Substitutions in a nanobody against a ubiquitin-like domain-containing protein

The target is a ubiquitin-like domain-containing protein from core chlorophytes.

Target sequence: MAAYGEDLGNQIFVTLRRGEEWPPKTVDVRVRYEQTIGDLKAAAAKQLGVPLDKQQLFWHGKELTSPYDSRTLLDMDMHTGFALQGYDLTVPPKYWPPVKNTSEGLVIEY

Starting nanobody, numbered sequentially rather than by an antibody scheme: QVQLVESGGGLVQPGGSLRLSCAASGFTLGGSDIDPTGWFRQAPGQGLEAVAAIRSSGDDTYYADSVKGRFTISRDNSKNTLYLQMNSLRAEDTAVYYCAAFERPYYWGLDGEGYWGQGTLVTVSS

Modelled complex:
């Protein structure tokens, strides 16, 4: 049981899609403002039972790649009730065509 | 502003019924860019459990085994509202219930947002 006044952190929802399975799996993680995106990733991976290197998360349309791991929730302006989506890459999407970055944005490579 | 607001929670005796509502604003629940929408719950000290979900088409539904035959998910597109009818309630249904909506990934599958309400408490106690 949490003690009175203990900071349990922000409730952040993390949803991963695994292949064509539905509904997607979701957990909530508790991450304090001074904790990092790396801490968020680790907590979500543990609760979802997904290898950390198979977890791909997105925030506001951008993948949270490893350079983000040192950023804090406060730096990212993340608060309780916010939600991230991503993929459990142990089963990639059935038809996940590769993409490349262009000056016009992301395009599918056939 | 995107928002999901749950209502209809409360205290009910075992065997009773409740209907939860989830009003959406800032996006359309039945829109082509949202798939699926659904209800999740979290009992004290437990992890989050998917309870029921409905596809944006409206014709395919999911139910957890623990609620099949007792709970019914529905969506009223004219009111932009998702519902969960809960019948034959039991003590183990006690939880905070969340409404959620998930943006469908782009064709290339690179991103999408998830939207969640603040939750509504359902307590089933004699």
């Amino acid at each position: 049981m949490a003690a009175y006044g203990e900071d349990l952190g922000n409730q952040i929802f993390v949803t991963l899609r695994r292949g064509e399975e539905w509904p997607p799996k979701t957990v909530d993680v508790r991450v304090r403002y001074e904790q990092t995106i790396g801490d968020l990733k680790a907590a979500a991976a543990k609760q979802l039972g997904v290898p950390l290197d198979k977890q791909q998360l997105f925030w506001h349309g951008k993948e949270l790649t490893s350079p983000y791991d040192s950023r804090t929730l406060l730096d990212m302006d993340m608060h309780t009730g916010f939600a991230l989506q991503g993929y459990d890459l142990t089963v990639p999407p059935k038809y996940w065509p590769p993409v490349k970055n262009t000056s016009e944005g992301l395009v599918i490579e056939y | 502003q995107v928002q999901l607001v749950e209502s209809g929670g409360g205290l009910v005796q075992p065997g009773g019924s409740l209907r939860l509502s989830c009003a959406a604003s800032g996006f359309t629940l039945g829109g082509s860019d949202i798939d699926p929408t659904g209800w999740f719950r979290q009992a004290p000290g437990q992890g989050l459990e998917a309870v029921a979900a409905i596809r944006s088409s409206g014709d395919d539904t999911y139910y957890a085994d623990s609620v099949k035959g007792r709970f019914t998910i529905s969506r009223d597109n004219s009111k932009n509202t998702l519902y969960l009818q809960m019948n034959s309630l039991r003590a183990e249904d006690t939880a905070v219930y969340y409404c959620a909506a998930f943006e469908r990934p782009y064709y290339w599958g690179l991103d999408g947002e998830g939207y969640w309400g603040q939750g509504t408490l359902v307590t089933v106690s004699s």

All structures and outcomes here are computed predictions, with no experimental check.

The first mutant is D60M+E113L, with the starting nanobody as parent. D60 in CDR2 rests against target W22, and E113 in CDR3 makes a backbone hydrogen bond to target Q85. Predicted binding is diminished. The mutant cannot be placed reliably on the target, so its contacts are unknown, but trading two acids for greasy side chains may be costly at partly exposed positions.

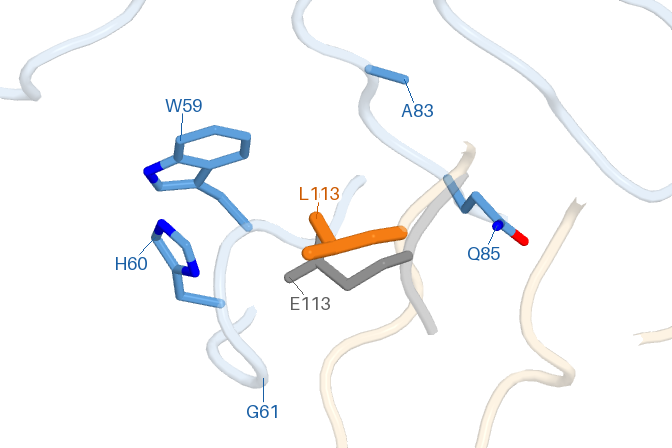
E113L near target H60 and Q85, with the old side chain gray, the new one orange and target residues blue. Throughout, dashed lines are the polar contacts of just the one model drawn; the text counts only contacts that most of the models share.

Next is T61R+Y62L+R104P. In the parent, Y62 lies against target W22 and P23, while T61 grazes target W22 and R104 grazes target R17. The predicted consequence is weakened binding. No dependable pose emerges. Leucine lacks the flat ring that suits tryptophan and proline neighbors, and a new proline could strain CDR3.

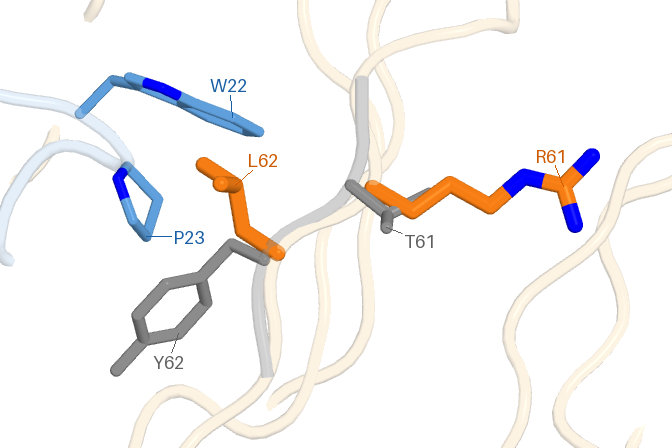
Y62L and T61R laid onto the parent's pose, beside target W22 and P23.

D35S+T61D+L110V changes a CDR1 residue with a backbone hydrogen bond to target R17, the peripheral T61, and a leucine that sits against target F58. Swapping these in is expected to leave a weaker binder. The binding geometry is uncertain, though the shorter valine might fall short of target F58.

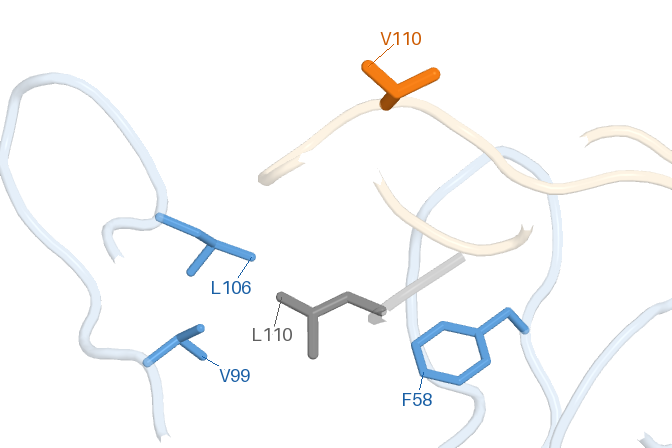
L110V laid onto the parent's pose, near target F58, V99 and L106.

In W108V+E113S, the outgoing tryptophan brushes target V99 and L106, and the glutamate has its backbone bond to target Q85. The pair likely makes the nanobody a looser binder than the parent. There is no trustworthy pose, and those modest side-chain contacts do little to explain the loss.

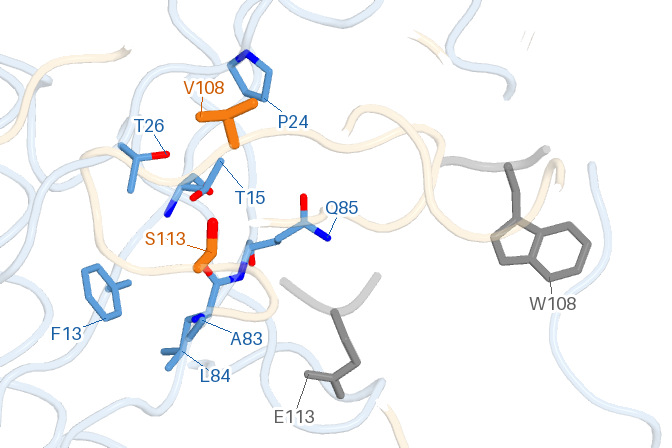
W108V and E113S laid onto the parent's pose, with target residues including F13, T15 and Q85.

P36A+F102P+L110Y replaces three packing residues: P36 meets target W22 and P24, F102 meets target T15 and Q85, and L110 meets target F58. Carrying these, the nanobody is predicted to bind worse than the parent. Its placement is unresolved. Proline at 102 removes both an aromatic ring and a backbone NH, a plausible cost, but the three effects cannot be separated.

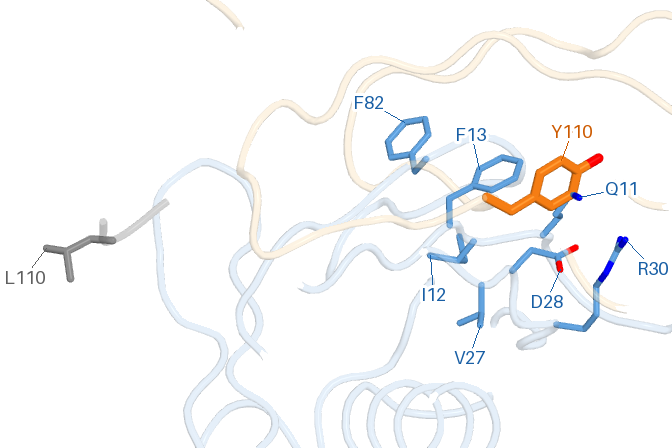
L110Y laid onto the parent's pose, with target residues including Q11, F13 and D28.

L110Y+G114V again replaces the leucine on target F58, this time along with a glycine that only skims target A83 and Q85. Predicted binding is enhanced, and this mutant becomes the parent. V114 now presses against target Q85, whereas Y110 makes only light contact with target F58. Y98 loses its packing with target F13, and F102 and E103 lose contacts with target Q85. Valine may fill space that glycine leaves empty and stiffen the loop, although neither substitution is tested alone.

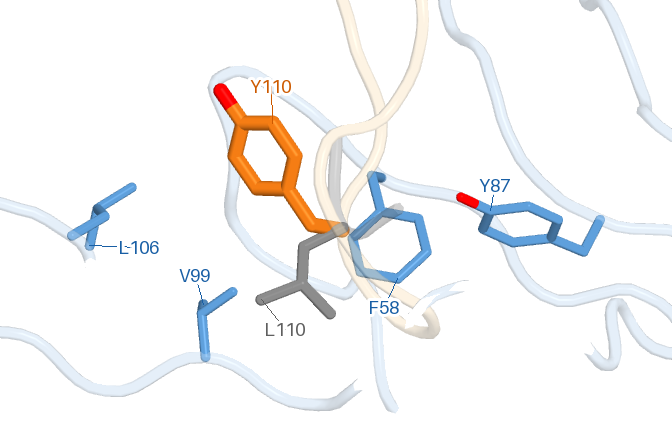
L110Y among target F58, Y87, V99 and L106.

On this parent comes P36A+E113R. P36 nestles against target W22, P23 and P24, while E113 now just reaches target H60 and Q85. The computed consequence is greatly weakened binding. With no reliable complex to inspect, the smaller, more flexible alanine and the charge reversal both remain suspects.

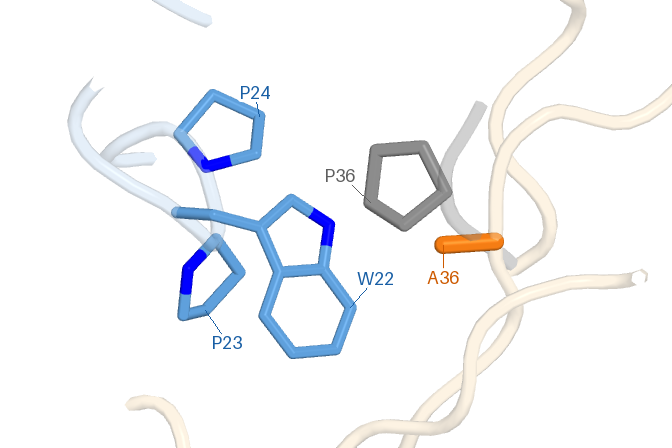
P36A beside target W22, P23 and P24.

Y107L+G109I+V114T lies entirely in CDR3. Y107 lightly touches target Y87 and P97, G109 skims target F58 and Y87, and V114 leans on target Q85. Swapping these in is predicted to give a far stronger binder, which becomes the parent. L107 forms a backbone-to-backbone hydrogen bond with target W96, T114 stays on target Q85, and I109 has no lasting contact. R104 also gains packing with target W96, and Y110 with target F58. Since the new contacts involve backbone and unchanged neighbors, the likely benefit is a better-seated loop.

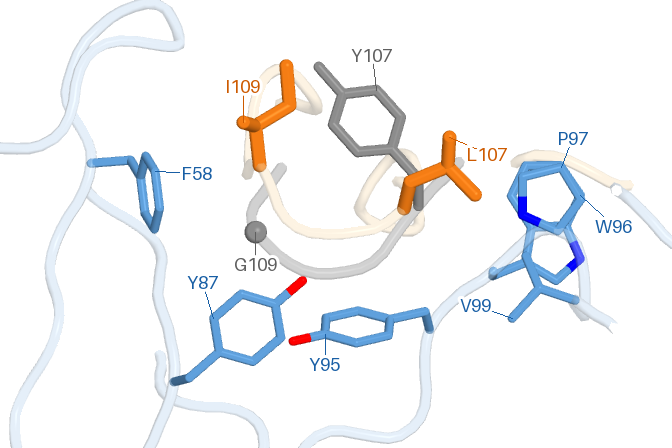
Y107L and G109I, with target residues including F58, Y87, W96 and P97.

P36Y+E113Y puts tyrosines in place of the proline on target W22, P23 and P24 and the glutamate near target H60 and Q85. This likely makes a much looser binder. Y36 still meets target W22 and P24, Y113 lies against target H60, and D35 gains a salt bridge to target R17. However, D35 and E103 both lose their backbone bonds to that arginine, suggesting that the bulky rings nudge the loops out of position.

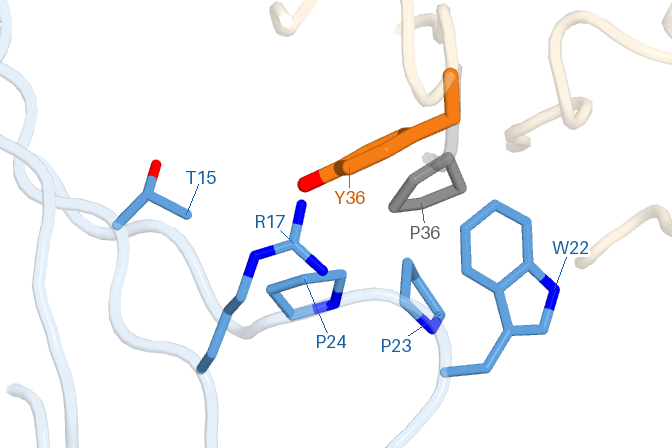
P36Y near target R17, W22, P23 and P24.

P36A+G112P changes the same proline, plus a glycine whose backbone bonds to target Q85. With both, the nanobody is modelled to bind far worse than the parent. No clear pose is found. Proline cannot donate a backbone hydrogen bond or adopt many of glycine's conformations, so it may distort CDR3, though P36A could also contribute.

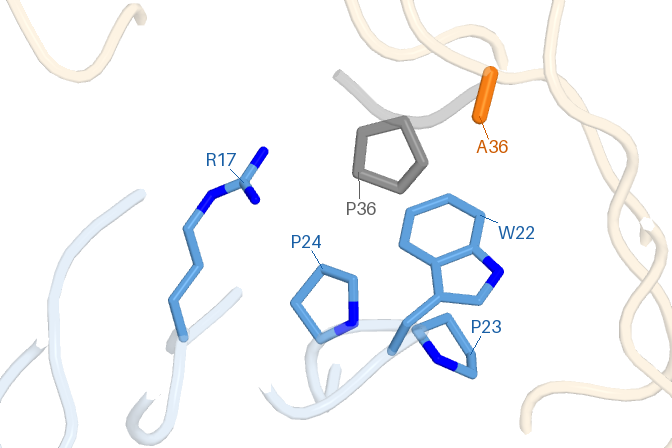
P36A with target R17, W22, P23 and P24.

In I54F+F102D, the original isoleucine grazes target W22, and the phenylalanine sits against target T15 and P24. Predicted binding is sharply diminished. F54 remains marginal, D102 holds no steady contact, and the nanobody shifts, losing the D35 backbone bond to target R17 and some CDR2 packing. A carboxylate is probably a poor replacement for a ring in this sheltered spot, since stripping water from a charge is expensive.

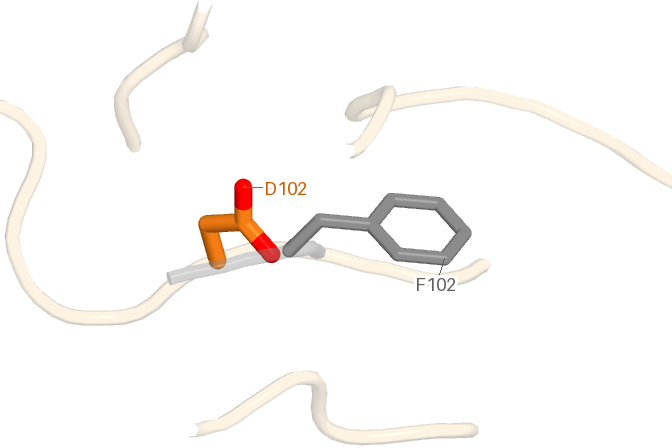
F102D with the parent laid onto the new pose and no target residue close enough to draw.

S32F+P36G+R55Y involves a serine at the edge of target W96, the proline on target W22, P23 and P24, and an arginine lying along target W22. The expected consequence is weakened binding. F32 finds no stable partner, G36 hardly reaches target W22, and Y55 keeps that contact. D35 gains packing on the tryptophan and trades its backbone bond to target R17 for a salt bridge, but D60 and Y62 come off the ring. The cradle around target W22 seems to loosen.

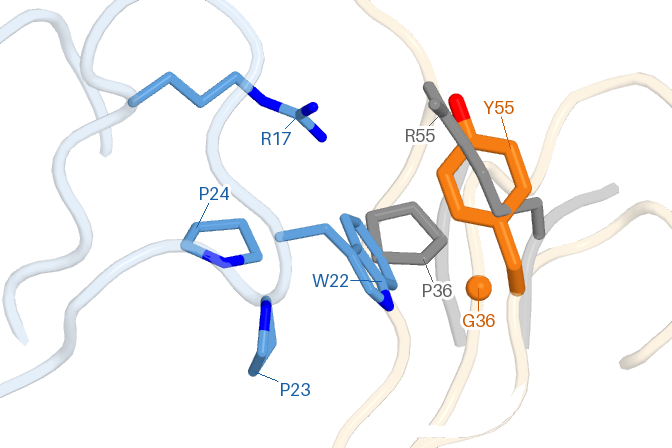
P36G and R55Y around target R17, W22, P23 and P24.

A53Y+T61S+R104Y alters an alanine tucked against target W22 and P23, a threonine that brushes target W22, and an arginine on target W96. These should, by prediction, leave a much weaker binder. The mutant has no convincing placement. One possibility is that tyrosine cannot fit where alanine's methyl group already meets the target.

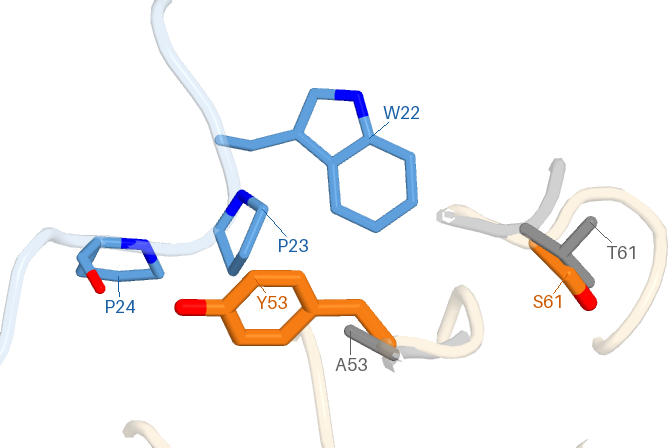
A53Y and T61S laid onto the parent's pose, beside target W22, P23 and P24.

For S32E+Y110T+E113Y, the main existing contact is Y110 against target F58 and Y87; S32 skims target W96, and E113 skims target H60 and Q85. The combination likely makes a far looser binder. E32 now meets target W96, and Y113 meets target H60 with a backbone bond to target Q85. T110 keeps only target F58, and T114 leaves target Q85. The lost packing may outweigh the additions, but the contacts do not clearly explain so large a drop.

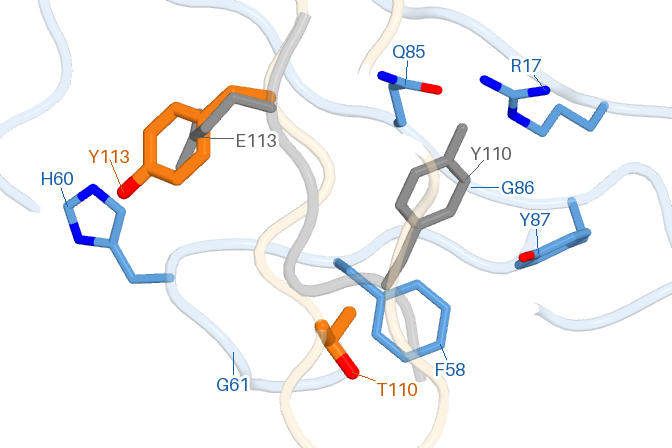
Y110T and E113Y near target F58, H60, Q85 and Y87.

S56N+W108P+E113K replaces a serine with no steady contact, a tryptophan now resting on target Y95, and the glutamate near target H60 and Q85. Carrying these, the nanobody is predicted to bind much worse. Neither N56 nor P108 engages the target, K113 only grazes target R17 and Q85, and T114 loses its packing. Proline may bend the loop unfavorably, and lysine brings positive charge near a target arginine.

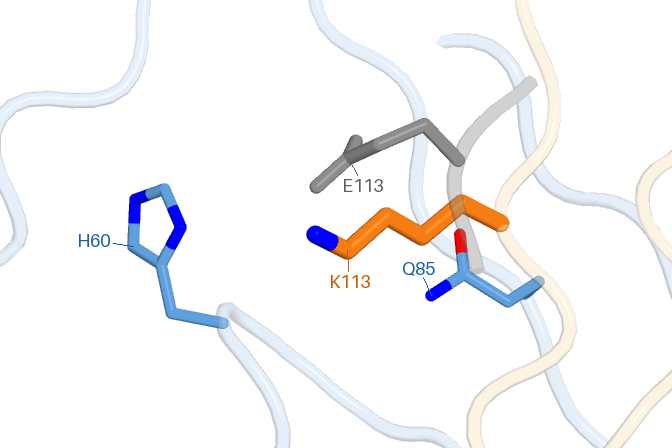
E113K beside target H60 and Q85.

E103W+R104G+P105L rewrites a continuous stretch of CDR3. E103 has a backbone bond to target R17, R104 lies on target W96, and P105 contacts target R17 and Y87. Modelled binding is greatly diminished. W103 and L105 retain the contacts with target R17, which G104 merely brushes, but the pose moves. L107 and G112 lose their backbone bonds and Y110 leaves target F58, suggesting that this stretch positions the rest of the loop.

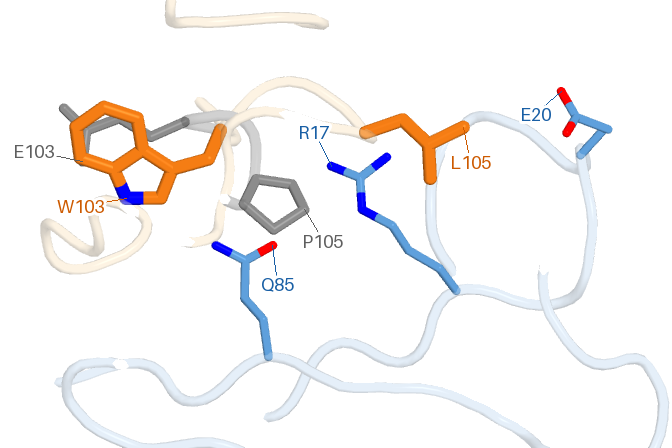
P105L and E103W near target R17, E20 and Q85, with the parent laid onto the new pose.

In P36S+I109G+T114V, the proline sits on target W22, P23 and P24, the isoleucine has no stable partner, and the threonine contacts target Q85. The predicted consequence is strengthened binding, so this becomes the parent. S36 both touches and hydrogen bonds to target W22, G109 makes a backbone bond to target Q85, and V114 meets target T15. W108 gains a hydrogen bond to target Q56 and packing with target F58 and W96, while D35, R104 and P105 give up contacts. Serine offers a small polar group unlike the alanine, glycine and tyrosine tried at 36, and G109 may let CDR3 settle differently. Positions 109 and 114 are back to their earlier residues, so I109 and T114 are not needed for a favorable prediction.

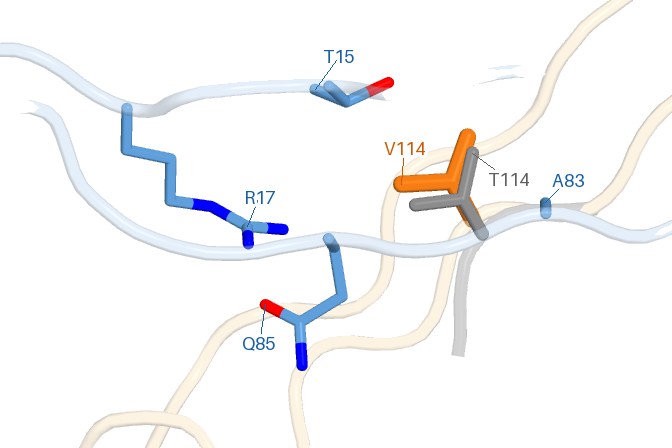
T114V among target T15, R17, A83 and Q85.

P105W+Y106F+E113W changes a proline against target R17, a tyrosine grazing target P97, and a glutamate loosely bordering target R17, H60, G61 and Q85. Swapping these in is expected to leave a far weaker binder. The pose shifts, with F106 against target T15, L84 and Q85 and neither new tryptophan steadily engaged. Q42 loses its bond to target Q11, F102 leaves target T15, and E103 loses its bond to target R17. The added bulk probably disrupts the loop's fit.

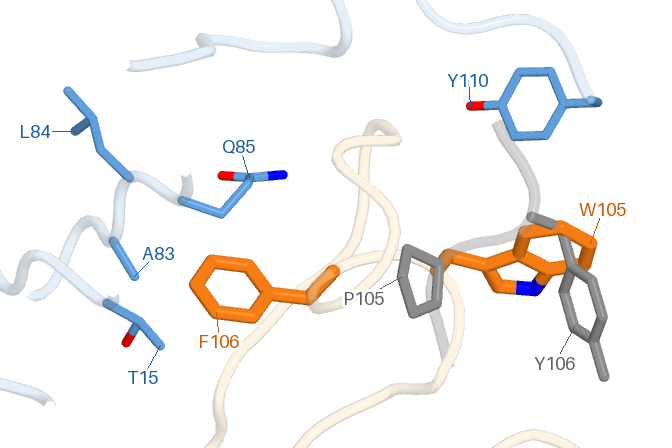
P105W and Y106F near target T15, L84 and Q85, with the parent laid onto the new pose.

R55L+Y62E+W108Y affects two patches. R55 and Y62 flank target W22, with Y62 also on target P23, while W108 bonds to target Q56 and lies among target F58, Y87, P93 and W96. The mutant is likely a much looser binder than the parent. It yields no reliable pose. Glutamate removes an aromatic face from one patch, and tyrosine may not reproduce the indole's breadth and bonding geometry in the other.

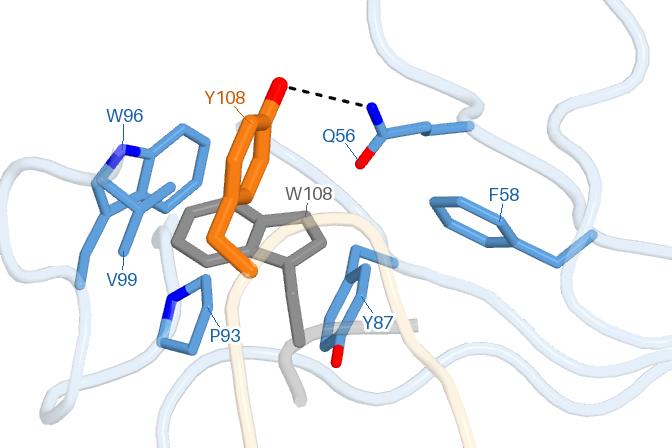
W108Y among target Q56, F58, Y87, P93 and W96.

The best design overall is the one produced by P36S+I109G+T114V. It differs from the start by P36S+Y107L+L110Y+G114V and is predicted to bind far better, with a confidently modelled interface.

Final sequence: QVQLVESGGGLVQPGGSLRLSCAASGFTLGGSDIDSTGWFRQAPGQGLEAVAAIRSSGDDTYYADSVKGRFTISRDNSKNTLYLQMNSLRAEDTAVYYCAAFERPYLWGYDGEVYWGQGTLVTVSS

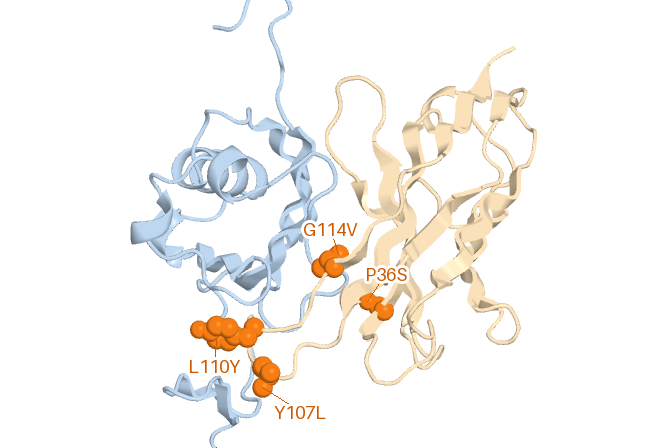
The whole final complex, target pale blue and nanobody pale orange, with side chains that differ from the start as orange spheres.

For this target, the predictions favor a close cradle around target W22 and P23: a small hydrogen-bonding serine at 36, a compact alanine at 53, an aromatic ring at 62, and packing from R55 and D60. On the target's strands they favor hydrophobic cover, with framework L48, Y98 and W116 on target F13, and F102 and V114 on target T15. The amide of Q42 adds hydrogen bonds to target Q11 and D28.

In CDR3, the preferred arrangement has large aromatics at 108 and 110 around target F58, and leucine at 107 against target I108. Loop shape appears important too, since E103 and G112 bond through the backbone to target R17, and G109 and D111 to target Q85.

The predictions disfavor mutants with new prolines in CDR3, bulk at 53 or 105, acid at 62 or 102, or any of the tested replacements for E113, despite its light contacts. Every mutant combines substitutions, so treat these as tendencies rather than rules for single residues.